The target was a CSD domain-containing protein.

Target sequence: MATGTMKKRVEGKDFRFITPDEGGNDLFSFKDAYPGETPEDKKKYMDDLNEGDKVSFDVEQSEKGPRAVDIKRAE

Starting nanobody, numbered sequentially along the chain: EVQLVESGGGVVQPGGSLRLSCVASRIDVRYKAMAWYRQTPGNQRDWLATIVLAAYIDYADSVKGRFTVSRDNAKNTVYLQMNSLRPEDTALYYCRDEQDDYWGQGTLVTVSS

Co-folded model of the target and the binder:
Amino acid sequence: MATGTMKKRVEGKDFRFITPDEGGNDLFSFKDAYPGETPEDKKKYMDDLNEGDKVSFDVEQSEKGPRAVDIKRAE
Amino acid sequence: EVQLVESGGGVVQPGGSLRLSCVASRIDVRYKAMAWYRQTPGNQRDWLATIVLAAYIDYADSVKGRFTVSRDNAKNTVYLQMNSLRPEDTALYYCRDEQDDYWGQGTLVTVSS
Repeated sequence: MATGTMKKRVEGKDFRFITPDEGGNDLFSFKDAYPGETPEDKKKYMDDLNEGDKVSFDVEQSEKGPRAVDIKRAE
Repeated sequence: EVQLVESGGGVVQPGGSLRLSCVASRIDVRYKAMAWYRQTPGNQRDWLATIVLAAYIDYADSVKGRFTVSRDNAKNTVYLQMNSLRPEDTALYYCRDEQDDYWGQGTLVTVSS
């Protein structure tokens, strides 16, 4: 499990970036990696996070690059 | 200092094609949400396409099927292939790093008979 802070929103998009506390490149996160019962709920959770808000997440590695998954607001 | 430099604009007849390039410095396009926008005088910049990672690509409805965004990570360059061009595609075309909010200076595309 890793921690980081939310980066500035990209208006009208289904993704956000997270700056990892441990350093390195910003991590991509798609709306489906956020909490919610429906896709709309997940997008709302993602969109409600402000730049600088603390989050916890896991990093999923793939051939297409790393991304943050299982994202939750942290203290 | 981050720079985004667009090129490849010019004058083309309707139905023609152009390929725009956006060369980035001091950022790595591989790890950014890179996008193309266009602007006509007196109007806001209109979003056209976004590319993130190898797999996330999205287009505005007005250009879907005619424009293709791609990138070459080795050259740190993003491309916009524009096919079936129409007079209404005449505009100043901008490259943007949406994540960090950097803009290029733009390259002019004119589609006219």

All structures and outcomes below were computed, and none was confirmed by experiment.

## Candidate 1

T50Y+V52D changed two CDR2 residues whose contacts were unknown, because the starting nanobody could not be placed reliably on the target. In summary, the prediction was a setback. The candidate's placement was also uncertain, so no contact explained the result, and the starting design remained the parent.

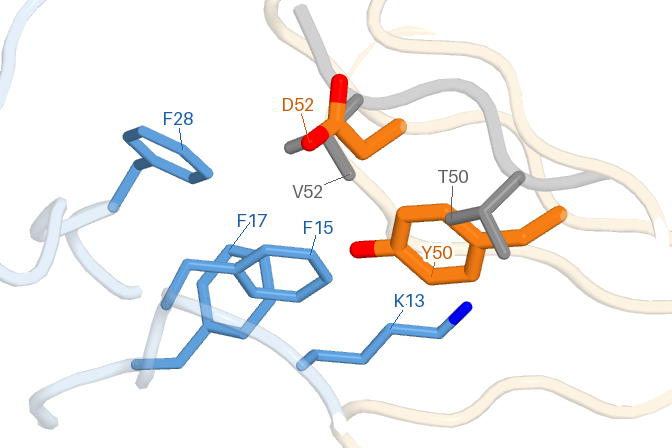
T50Y+V52D near target K13, F15, F17 and F28, with old side chains gray, new ones orange and target residues blue. In every panel, a dashed line is a polar contact in that particular model; the text goes by what most predictions agree on, which may be fewer bonds.

## Candidate 2

D100Y+D101K replaced two CDR3 aspartates, again without known partners. On this pair, predicted binding suffered, and the parent stayed. The loop became more positive, but no dependable structure showed whether that mattered.

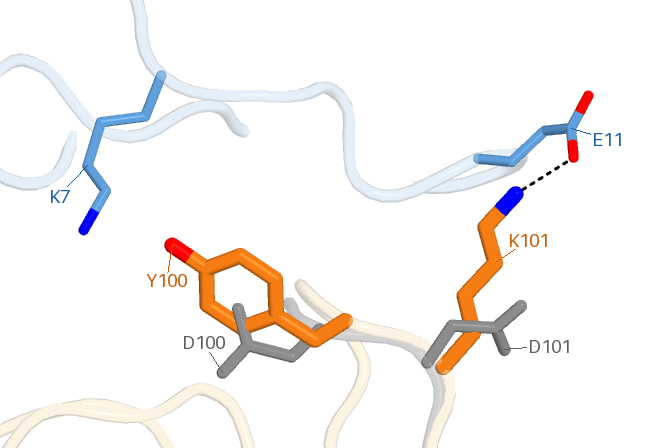
D100Y+D101K near target K7 and E11, with the parent laid onto the candidate's pose.

## Candidate 3

Y56W+D101A enlarged a CDR2 aromatic and removed a CDR3 charge, neither with established contacts. Had it been adopted, the target would be expected to be held about equally tightly. The binding mode remained unresolved, and neither edit was kept.

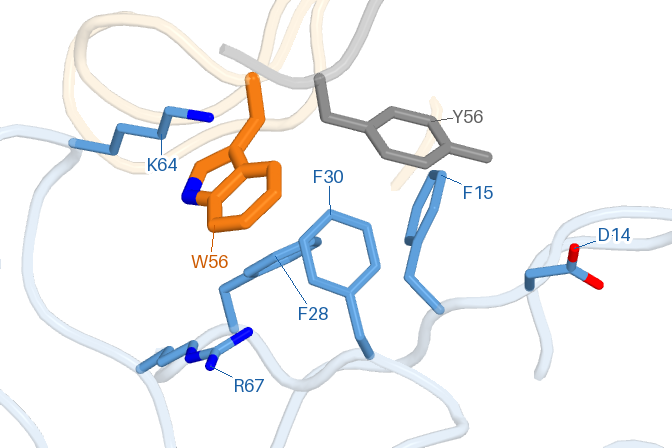
Y56W near target D14, F15, F28, F30, K64 and R67.

## Candidate 4

L53Y+E98L altered a CDR2 leucine and a CDR3 glutamate, both with unknown partners. Applied to the parent, it favored predicted binding and was carried forward.

A well-defined complex emerged. Y53 lay against target F28 and hydrogen-bonded to the backbone of target P66, while L98 met target V10. An aromatic ring and an uncharged aliphatic side chain probably suited these nonpolar surfaces, although their contributions could not be separated.

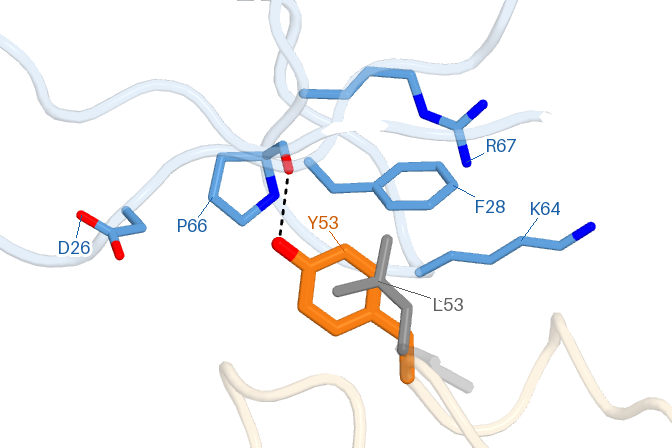
L53Y near target D26, F28, K64, P66 and R67.

## Candidate 5

Y31H+Y56L replaced two tyrosines: Y31 in CDR1 had touched target N25, and Y56 target F15 and F30. Relative to the parent, it seemed to leave modelled complex formation unaffected, and it was set aside.

H31 added a hydrogen bond to target N25, L56 shifted to target F28, and Y53 bonded to the backbone of target D26. These gains may have offset the lost aromatic packing.

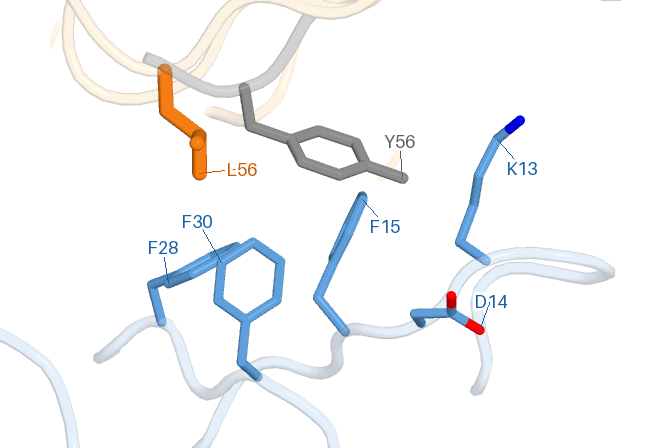
Y56L near target K13, D14, F15, F28 and F30.

## Candidate 6

A33G+D58E changed a CDR1 alanine resting on target F15 and F17 and a CDR2 aspartate with no lasting contact. In essence, it pushed predicted binding upward and became the parent.

G33 only grazed target F17, and E58 brushed target K13 and F15. Y53 gained a hydrogen bond to the backbone of target F28, so the benefit may have come indirectly, through resettling of the loops.

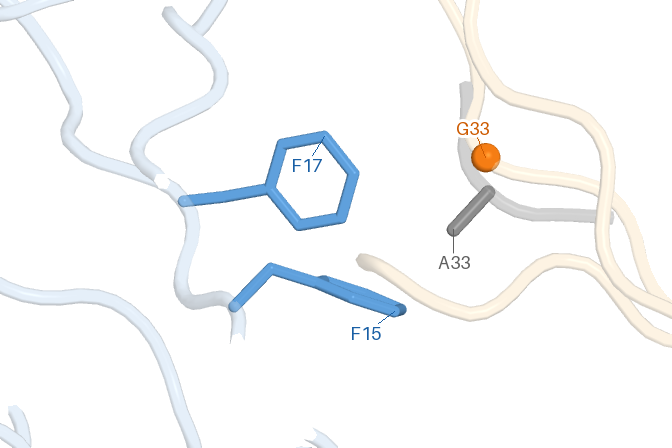
A33G near target F15 and F17.

## Candidate 7

Y56L+Q99G shrank Y56, which had contacted target F15, F28 and F30, and Q99 in CDR3, which had leaned on target F17. The computed verdict was a setback, and the parent stood.

L56 retained target F28 and F30, but both it and binder T50 lost target F15. G99 scarcely reached target K7 and F17. Thinner coverage of the phenylalanines was the likely cost.

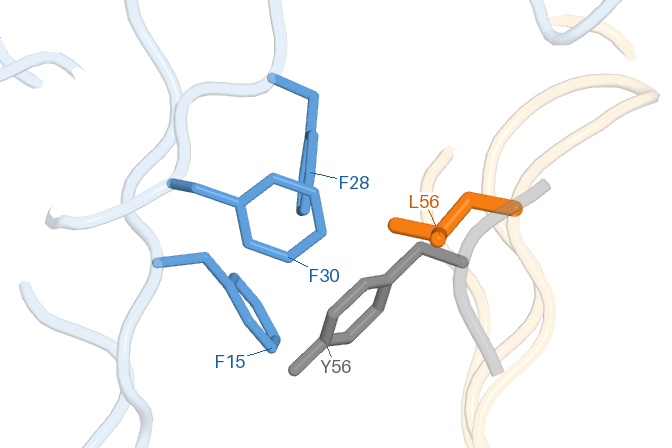
Y56L near target F15, F28 and F30.

## Candidate 8

G33D+L98F enlarged G33, which had skimmed target F17, and L98, which had nestled against target V10 and F15. Here predicted binding suffered severely, and both edits were dropped.

The nanobody could no longer be placed reliably. A carboxylate is costly to bury beside aromatic rings, and phenylalanine might have crowded the leucine's site; either could have been responsible.

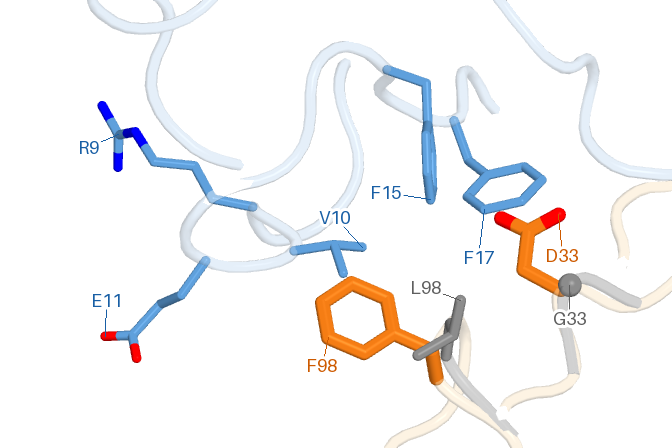
G33D+L98F laid onto the parent's pose, near target R9, V10, E11, F15 and F17.

## Candidate 9

Y31Q+Y56V replaced the tyrosine on target N25 and the one spanning target F15, F28 and F30. If adopted, it was predicted to hold the target more weakly, so the parent remained.

Q31 still met target N25, but V56 made only glancing contact with target F28 and R67, and Y53 lost its packing on target P66. Valine was probably too short to cover the aromatic patch.

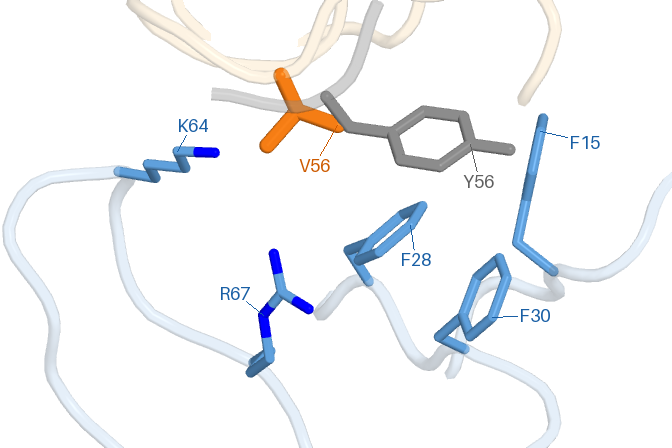
Y56V near target F15, F28, F30, K64 and R67.

## Candidate 10

Y31S+A55L changed Y31, beside target N25, and A55 in CDR2, beside target K64. Applied to the parent, it was computed to be binding-neutral and was not retained.

S31 kept its partner, L55 reached target F28 and R67, and binder A54 formed a backbone hydrogen bond with target K64. However, Y53 lost its packing and hydrogen bond with target F28, perhaps cancelling the gains.

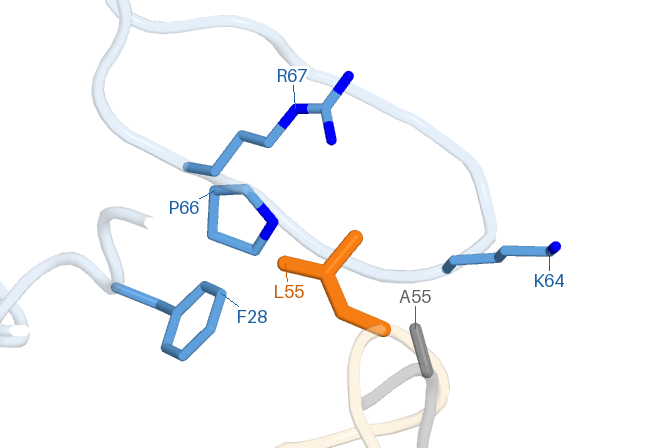
A55L near target F28, K64, P66 and R67.

## Candidate 11

A55Y+D100S replaced A55, against target K64, and D100, salt-bridged to target K7. Relative to the parent, it seemed to disfavor modelled complex formation and was discarded.

Y55 spread over target F28 and K64 through R67, hydrogen-bonding to target S62 and the backbone of target G65. Yet S100 had no steady partner, and Y53 lost contacts with target P66 and the target F28 backbone. Those losses apparently outweighed the added surface.

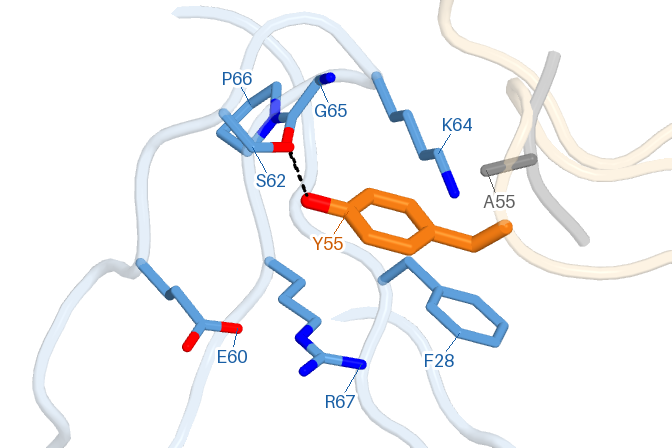
A55Y near target F28, E60, S62, K64, G65, P66 and R67.

## Candidate 12

A55L+Q99N enlarged the residue touching target K64 and shortened the one touching target F17. Overall, it pushed predicted binding upward and became the parent.

L55 packed against target F28 and K64, and both it and A54 made backbone-to-backbone hydrogen bonds with that lysine. N99 kept target F17 and added a hydrogen bond to target D26, although Y53 lost its bond to target F28. Since A55L had been neutral alongside Y31S, the shorter amide plausibly contributed, but no candidate isolated it.

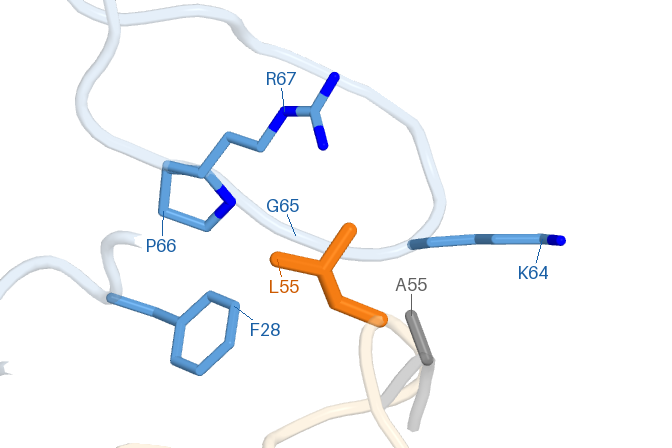
A55L near target F28, K64, G65, P66 and R67.

## Candidate 13

L55Y+D101E changed L55, on target F28 and K64, and D101, salt-bridged to target K8. For this pair, predicted binding suffered, and the parent was kept.

Y55 additionally reached target G65 and R67 but lacked the backbone bond to target K64, while E101 hardly met target K8. A new salt bridge from E58 to target K13 seemingly could not compensate.

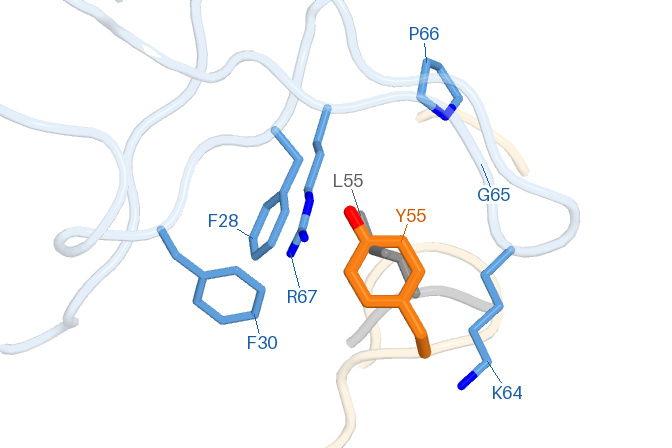
L55Y near target F28, F30, K64, G65, P66 and R67.

## Candidate 14

R96M+L98M altered two CDR3 residues: R96 had grazed target V10, and L98 had covered target V10 and F15. In sum, the prediction was a setback, and neither edit survived.

M96 made no persistent contact, and M98 kept only target F15. Leaving target V10 uncovered was the probable cause.

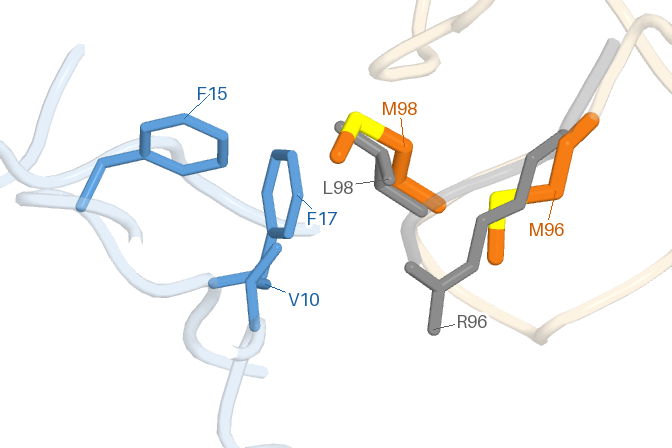
R96M+L98M near target V10, F15 and F17.

## Candidate 15

Y53N+N99Q replaced two residues hydrogen-bonded to target D26; Y53 had also touched target P66, and N99 target F17. Had it been adopted, the expected hold on the target would have been weaker, so the parent stayed.

N53 merely brushed target K64, Q99 lay on target K7 and F17, and A54 lost its backbone bond to target K64. The missing hydrogen bonds and ring packing probably accounted for the decline.

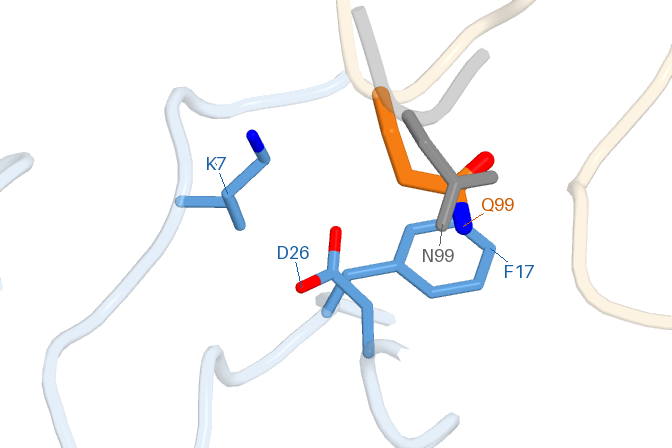
N99Q near target K7, F17 and D26.

## Candidate 16

D28N+D101L removed two charges: D28 in CDR1 had no regular partner, whereas D101 had a salt bridge to target K8. Applied to the parent, it favored predicted binding and was carried forward.

N28 still made no steady contact, and L101 packed against target K8. Lysine's hydrocarbon stem can support nonpolar packing, and an exposed salt bridge often contributes little, although the change in net charge may also have mattered.

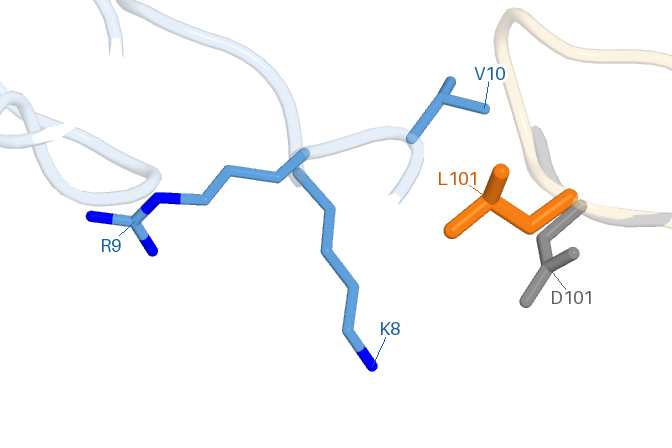
D101L near target K8, R9 and V10.

## Candidate 17

Y53V+D100E changed Y53, which had engaged target D26, F28 and P66, and D100, paired with target K7 but near the like-charged target D26. Relative to the parent, it seemed to disfavor modelled complex formation and was rejected.

E100 reproduced the aspartate's interactions, whereas V53 only skimmed target K64. Backbone bonds from A54 to target K64 and from N99 to target K7 also vanished. Losing the tyrosine was the likelier cause.

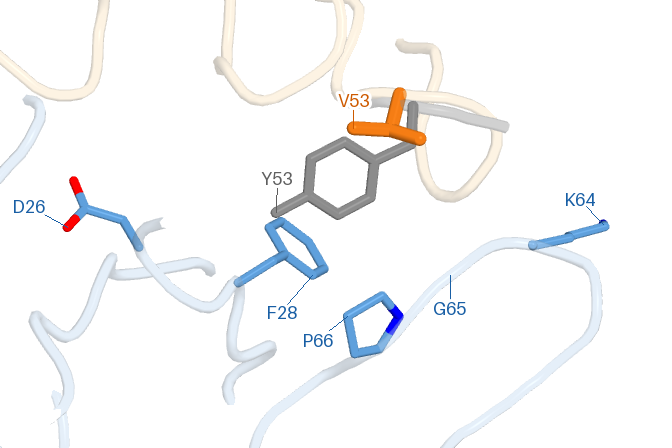
Y53V near target D26, F28, K64, G65 and P66.

## The final design

Candidate 16 was the best overall, carrying D28N+A33G+L53Y+A55L+D58E+E98L+Q99N+D101L. It was predicted to bind far better than the start, with a confidently modelled interface.

Final sequence: EVQLVESGGGVVQPGGSLRLSCVASRINVRYKGMAWYRQTPGNQRDWLATIVYALYIEYADSVKGRFTVSRDNAKNTVYLQMNSLRPEDTALYYCRDLNDLYWGQGTLVTVSS

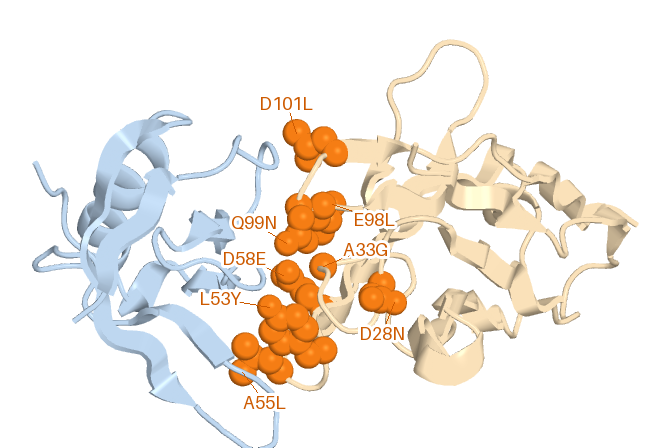
The final complex, with the target pale blue, the binder pale orange and side chains differing from the start as orange spheres.

The predictions favored covering the target's strand phenylalanines, F15, F17, F28 and F30, with aromatic and aliphatic side chains. In CDR2, this meant Y53, which both packed and hydrogen-bonded, Y56 across the rings, and leucine at 55, supported by T50, V52 and the A54 backbone bond to target K64. In CDR3, they favored leucine at 98 for target V10 and F15, a short amide at 99 for target F17 and D26, aspartate at 100 for target K7, and leucine at 101 along target K8.

The predictions disfavored candidates with small side chains at binder position 53, valine at 56, tyrosine at 55 or methionines at 96 and 98, and above all aspartate at 33 combined with phenylalanine at 98. Because edits always came in pairs, these single-position preferences remained inferences.